The target is the endoribonuclease YbeY from Paracoccaceae.

Target sequence: MSLSFEFVIEDNRWDAQNLAEIGARVGTSLSAHLIFPEDASAVVMACGDEEIAQLNKDFRSKLQPTNVLSWPSTDLVSDVAGQVPTLAFDPELGDIAMSFETCTGEAEAAGIAIADHVTHLLIHASLHLLGYDHIKDMDAELMEEIEIDVLAKLGISNPYDIHDETQ

Starting minibinder: SKYAIMRPVIRFLRALRKYLFENGVFDDEDDLSDFIRSLFVYFYRLLFGGDDEDELDEFFYDY

The two are predicted to dock like this:
């Protein structure tokens, strides 16, 4: 079964972005690359800077908005650098929030399609729900490798690939 | 795990925040945020003892 996303639209500016299609493509591509429990799902709050800053203020003692936040239902993180996380067994993976202003501003500043940027951020946040992180170098390499591979299957350029061929 | 227990707490507090805001219980959003934050810390301490508050930020991942 593919990973699915339940989008909760808190900011109607997201209506133009066809999130259902983005979510379906991401869920299919991630499910071809990783192992999920049957009926795996995540909830995505499609919001704005105001709403995501409230989450930061209420729960993280931070004041500024960010592009994406995620909070998993299960701690799947491995203690061993570079080791894959524990496989998810709970079909409810967790929650994601995405800010319209920050996400679209980043896409415009980078000169990339908003849909491609949103696709990348949704993949990135989903990997966090699965216990991937990027604090240690070996963990970052593992996580970025999955992101690059999944994005490539969706026809999206490697967001990390300005120096890939220097070796 | 702490994640499994705190996720429903976060969902409850988000719903509570929305309810309190919509019913005008607080005039100042900073006071509302302070109230919600204090409940989050209270539930964490109630459920896990006097654990370090810095661990609360670990339930969330930004980019």

All structures and binding effects here, however believable, are computed rather than measured.

What happens when the starting binder, our initial reference, takes p.Arg7Ala and p.Phe40Val? Its Arg7 forms salt bridges with target Glu92 and Asp95, and its Phe40 rests against target Phe59. The predicted effect is negative. Val40 still reaches Phe59, but Ala7 touches only target Ser73. The lost charge pairing may matter, even though binder Arg11 picks up Glu92.

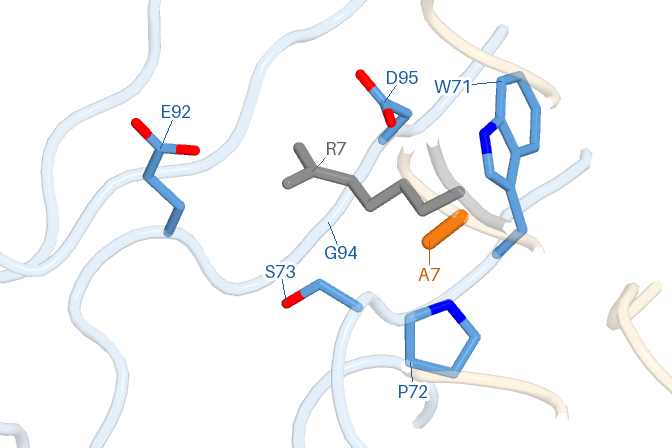
The p.Arg7Ala site, with the old side chain gray, the new one orange, and target residues including Glu92 and Asp95 blue. In every panel, a dashed line is a polar contact in that particular model; only those that persist from model to model count as bonds in the text.

How does the binder fare with p.Ser33Lys and p.Tyr63Leu? Ser33 hydrogen-bonds to target Asp58, while Tyr63 nestles against target His120, Leu121 and His124 and bonds to Tyr160. The calculation strongly disfavors the pair and cannot place the binder reliably. Leucine lacks tyrosine's ring and hydroxyl, a plausible cost, though the longer lysine could also be responsible.

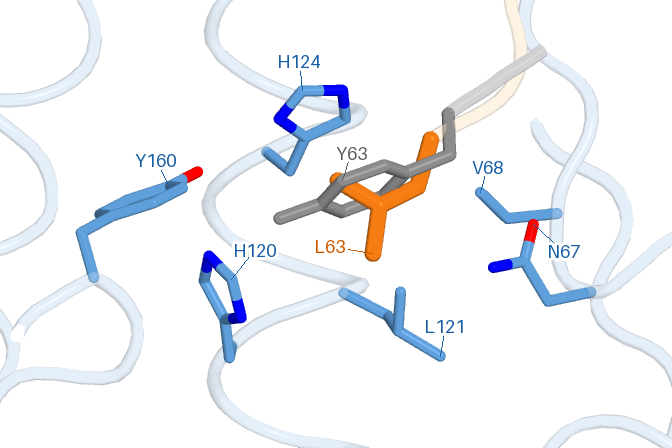
The p.Tyr63Leu site beside target His120, Leu121, His124 and Tyr160.

What about p.Arg14Met with p.Phe59Leu? Arg14, in the first helix, lies against target Met45, Leu55 and Phe59; the binder's own Phe59, in the third helix, only grazes target Ser70, Trp71 and Pro72. The modelled interface improves greatly, and this design becomes the reference. Met14 keeps target Leu55 and Phe59, Leu59 stays peripheral, and binder Asp57 gains a salt bridge with target Arg60. An uncharged methionine plausibly suits the hydrophobic patch, but the mutations' contributions cannot be separated.

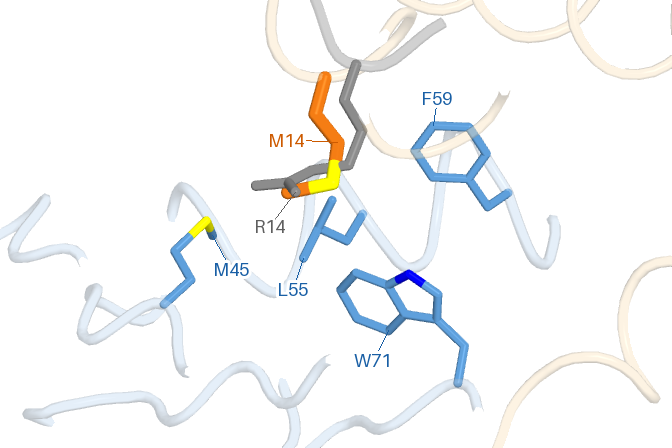
The p.Arg14Met site among target Met45, Leu55, Phe59 and Trp71.

Do the conservative mutations p.Arg11Lys and p.Leu59Ile make a difference? Arg11 pairs with target Asp95, and Leu59 skims the target near Trp71. The modelled interface deteriorates sharply. Lys11 has no lasting partner, Ile59 remains marginal, and the bridge from binder Asp57 to target Arg60 disappears. Lysine's shorter reach may hurt, as may isoleucine's branching close to the helical backbone.

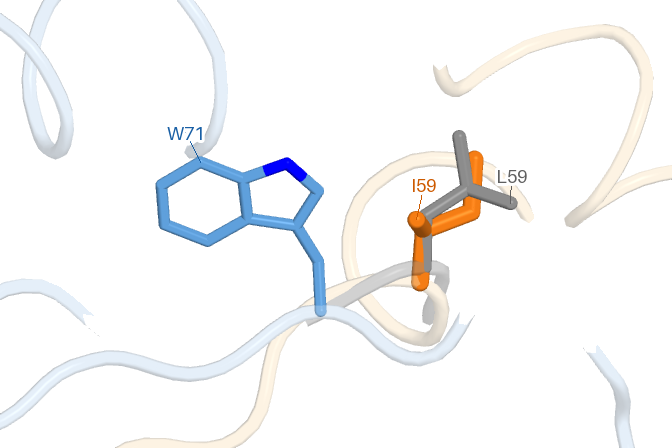
The p.Leu59Ile site near target Trp71.

What if p.Arg7Asn accompanies p.Phe40Val, changing the binder's partners for target Glu92, Asp95 and Phe59? The predicted effect is strongly negative. Asn7 hydrogen-bonds to target Asp95 and the Trp71 backbone, and Val40 still meets Phe59. Neutral hydrogen bonds may be poor substitutes for salt bridges here, although both trials at position 7 also shrink residue 40.

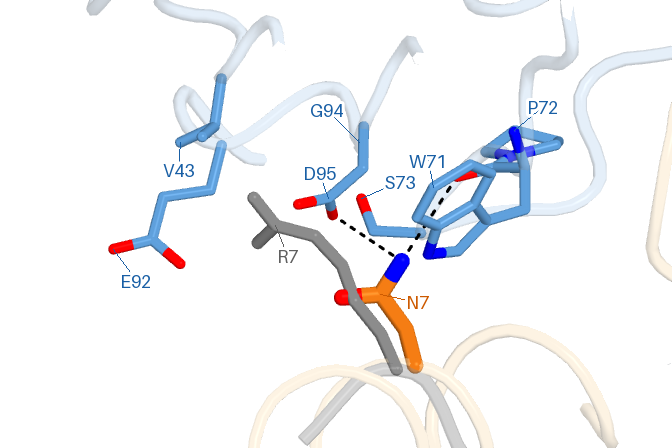
The p.Arg7Asn site with target Trp71, Ser73, Glu92 and Asp95.

How do p.Arg17Glu and p.Asp57Asn play out? The original residues form salt bridges with target Asp58 and Arg60, respectively. This combination is disfavored by the calculation. Glu17 keeps a hydrogen bond to target Gln54 but puts negative charge beside Asp58, while Asn57 touches Arg60 without pairing charges. Poorer electrostatic complementarity is the likely explanation.

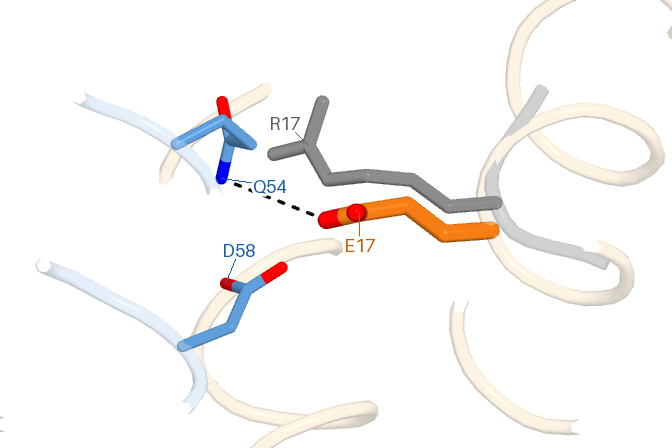
The p.Arg17Glu site facing target Gln54 and Asp58.

What follows from the reversal p.Met14Arg together with p.Val41Ile? Met14 touches target Leu55 and Phe59, whereas Val41 has no consistent target partner. The modelled interface deteriorates. Arg14 regains target Met45 and bridges to target Glu10, but binder Asp57 loses its bridge to Arg60, and Ile41 stays uninvolved. This fits a preference for methionine at position 14 without proving it.

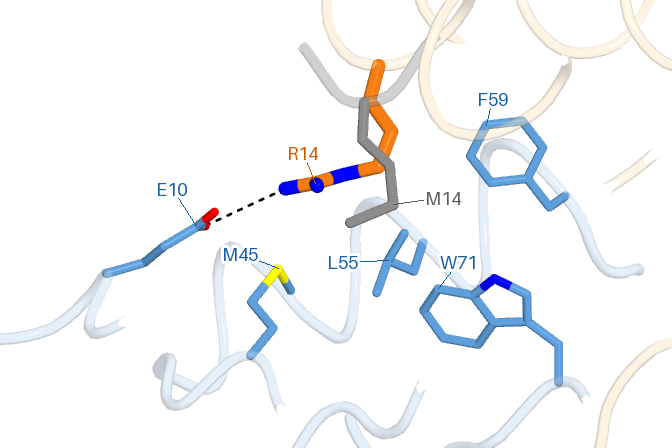
The p.Met14Arg site with target Glu10, Met45, Leu55 and Phe59.

How does the binder's tail respond to p.Tyr61Val and p.Asp62Tyr? Tyr61 lies against target Pro72 and His128 and shares a backbone hydrogen bond with Ser70; Asp62 pairs with target Arg60. The pair is heavily disfavored by the calculation. No dependable binding geometry emerges, so blaming the lost ring at 61 or the lost charge at 62 remains an inference.

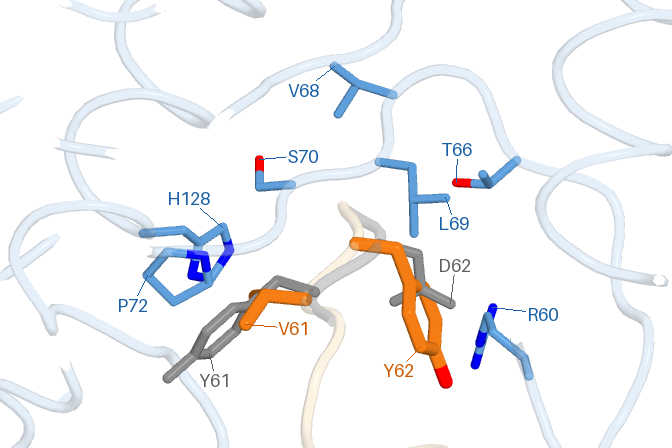
The p.Tyr61Val and p.Asp62Tyr sites near target Arg60, Ser70, Pro72 and His128.

What comes of p.Phe40Trp and p.Phe60Leu? Both original rings touch target Phe59, and binder Phe60 also meets target Arg60, Leu69 and Trp71. The predicted effect is roughly neutral, and the reference stays. Trp40 retains its partner, while Leu60 loses Leu69 but adds a backbone hydrogen bond to Arg60. With contacts also gained and lost elsewhere, these positions seem to tolerate other large hydrophobic residues, at least together.

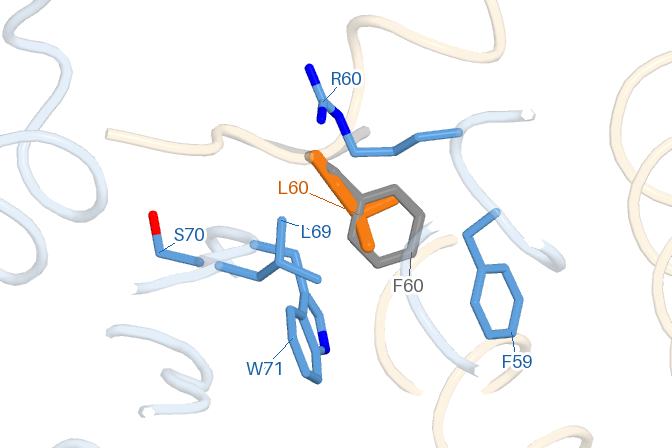
The p.Phe60Leu site among target Phe59, Arg60, Leu69 and Trp71.

What do p.Asp57Tyr and p.Leu59Phe do in the third helix? Asp57 bridges to target Arg60, and Leu59 brushes target Ser70 through Pro72. The calculation disfavors the change. Tyr57 merely grazes target Asp75, and the restored phenylalanine stays peripheral. Binder Glu58 takes over the bridge to Arg60, so the contacts offer only a partial explanation.

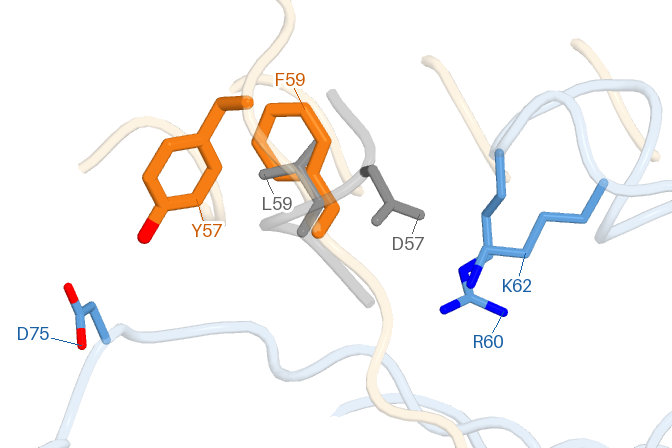
The p.Leu59Phe and p.Asp57Tyr sites with target Arg60, Lys62 and Asp75.

Where do p.Ile36Lys and p.Asp62Val lead? Ile36, in the second helix, sits against target Asp58, and Asp62 pairs with target Arg60. The predicted effect is severely negative, leaving the binder's placement uncertain. Both replacements of Asp62 so far remove its charge, suggesting that the acid matters, but lysine may also fit badly in place of a hydrophobic residue.

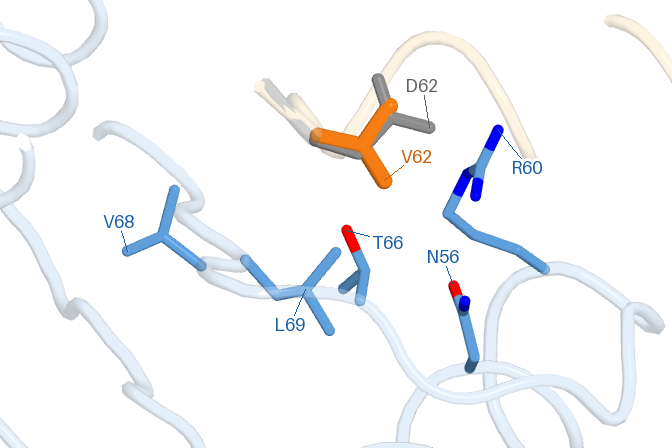
The p.Asp62Val site near target Arg60, Thr66 and Val68.

How are p.Tyr3Gln and p.Phe40Ile received? Tyr3 lies along target Pro72 through Asp75, and Phe40 meets target Phe59. The modelled interface deteriorates. Both new residues keep the same partners, so the contacts give no clear cause; perhaps aromatic rings cover these surfaces more fully.

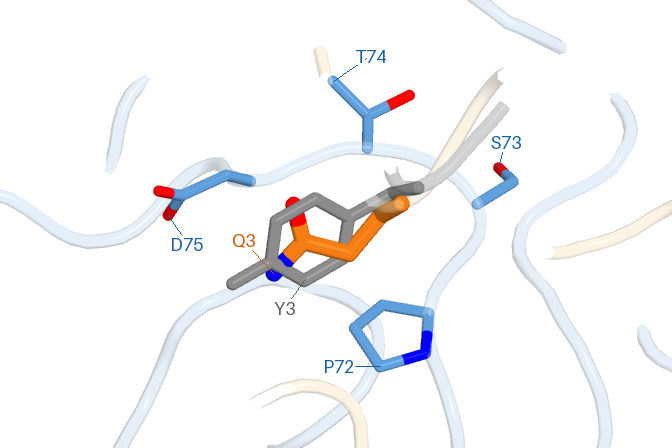
The p.Tyr3Gln site along target Pro72, Ser73, Thr74 and Asp75.

Does side-chain shape matter in p.Leu13Val and p.Leu59Ile? Leu13 leans on target Phe59, while Leu59 sits at the fringe near target Trp71. The calculation strongly disfavors this design and finds no trustworthy arrangement of the complex. Both replacements branch at the beta carbon, which helices generally accommodate less readily, a possible link with the earlier Ile59 trial.

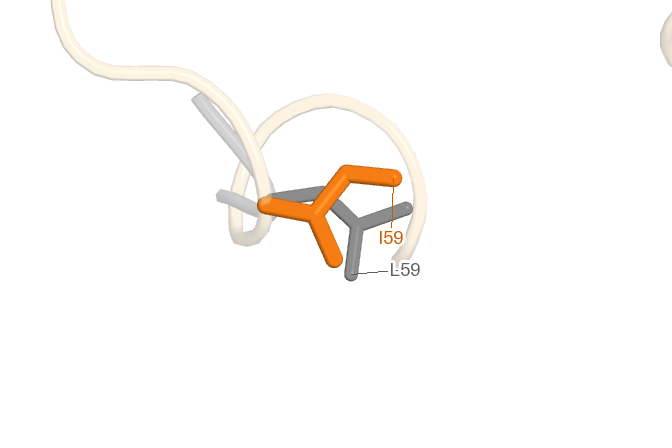
The p.Leu59Ile site, with no target residue near enough to draw.

What is the effect of p.Arg17Tyr with p.Tyr61Gln? Arg17 engages target Gln54 and Asp58, and Tyr61 contacts target Ser70, Pro72 and His128. The predicted effect is strongly negative, and the model is too uncertain to supply new contacts. Losing the charge at 17, the ring at 61, or both would be consistent with earlier trials.

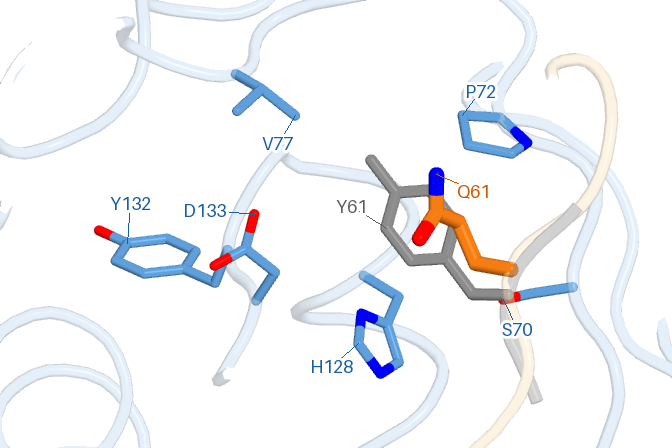
The p.Tyr61Gln site beside target Ser70, Pro72 and His128.

How do p.Met14Tyr and p.Ser33Thr compare with the reference? Met14 covers target Leu55 and Phe59, and Ser33 touches target Lys57 while hydrogen-bonding to Asp58. They are disfavored by the calculation. Tyr14 trades Phe59 for target Met45, Thr33 loses the hydrogen bond, and binder Asp30 no longer bridges to Lys57. Either bulkier side chain might disturb the fit against this target helix.

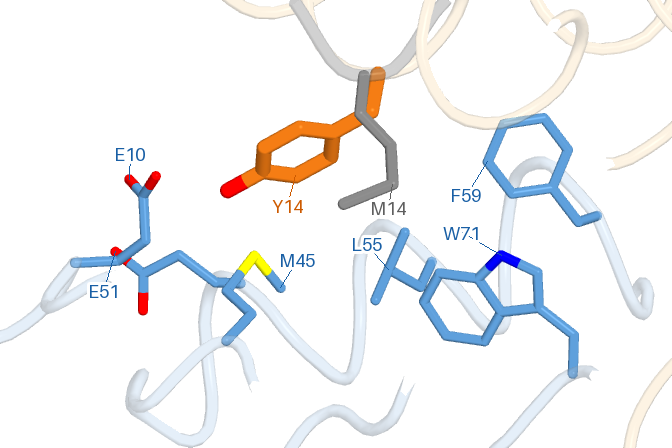
The p.Met14Tyr site among target Met45, Leu55 and Phe59.

What if p.Arg17Glu is paired with p.Leu56Glu? Arg17 bridges to target Asp58, while Leu56 makes no persistent contact across the interface. The modelled interface deteriorates greatly. Glu17 again sits near Asp58, Glu56 grazes target Phe59, and binder Asp57 loses its bridge to target Arg60. Repulsion probably contributes, and replacing leucine with a charge might also unsettle the binder's fold.

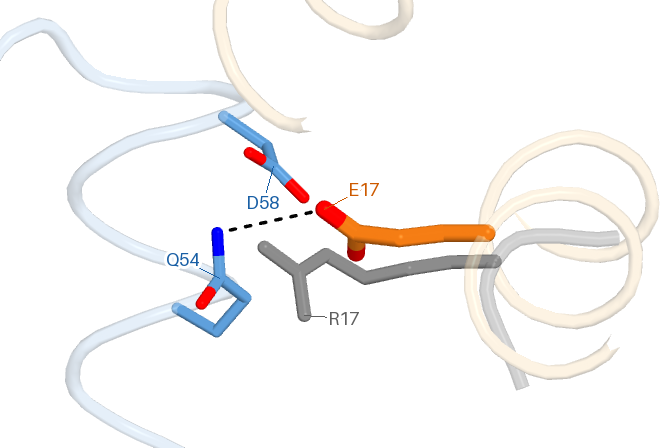
The p.Arg17Glu site next to target Gln54 and Asp58.

What results from p.Ser1Asn and p.Arg45Ser? Ser1 lightly brushes target Ser73 and Thr74, and Arg45 has no regular target partner. The predicted effect is positive, and both mutations enter the reference. Asn1 hydrogen-bonds to the Ser73 backbone, while Ser45 stays out of the interface. The amide may help anchor the binder's amino terminus, though an indirect effect of Ser45 cannot be excluded.

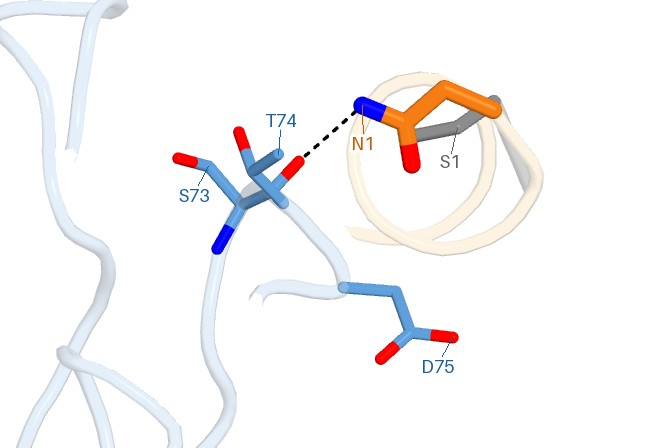
The p.Ser1Asn site beside target Ser73, Thr74 and Asp75.

The best design overall, strongly favored over the start by the calculation, carries p.Ser1Asn, p.Arg14Met, p.Arg45Ser and p.Phe59Leu: NKYAIMRPVIRFLMALRKYLFENGVFDDEDDLSDFIRSLFVYFYSLLFGGDDEDELDELFYDY

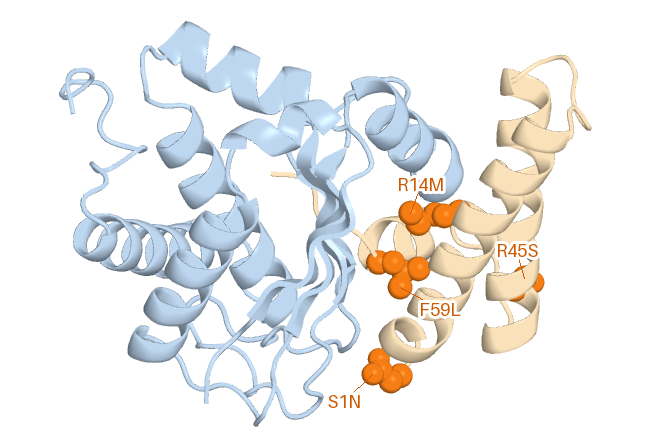
The final complex, with the target pale blue, the binder pale orange and the mutated side chains as orange spheres.

Against this target, the predictions favor a hydrophobic cluster around target Phe59, supplied by binder Ile10, Leu13, Met14, Phe40 and Phe60. Around it they favor complementary charges: binder Arg7 and Arg11 toward the target's Glu92 and Asp95 patch, binder Arg17 toward target Asp58, and binder Asp57 and Asp62 toward target Arg60. The preferred binder also keeps tyrosines at 3, 61 and 63 against the target's Pro72 region and histidine-rich surface, hydrogen-bonding side chains at 1 and 33, and leucine at 59.

The predictions argue against removing those charges or tyrosines, placing an acid beside target Asp58, or putting beta-branched residues at binder positions 13, 40 and 59. Because every trial changes two residues, each single-position preference remains an inference.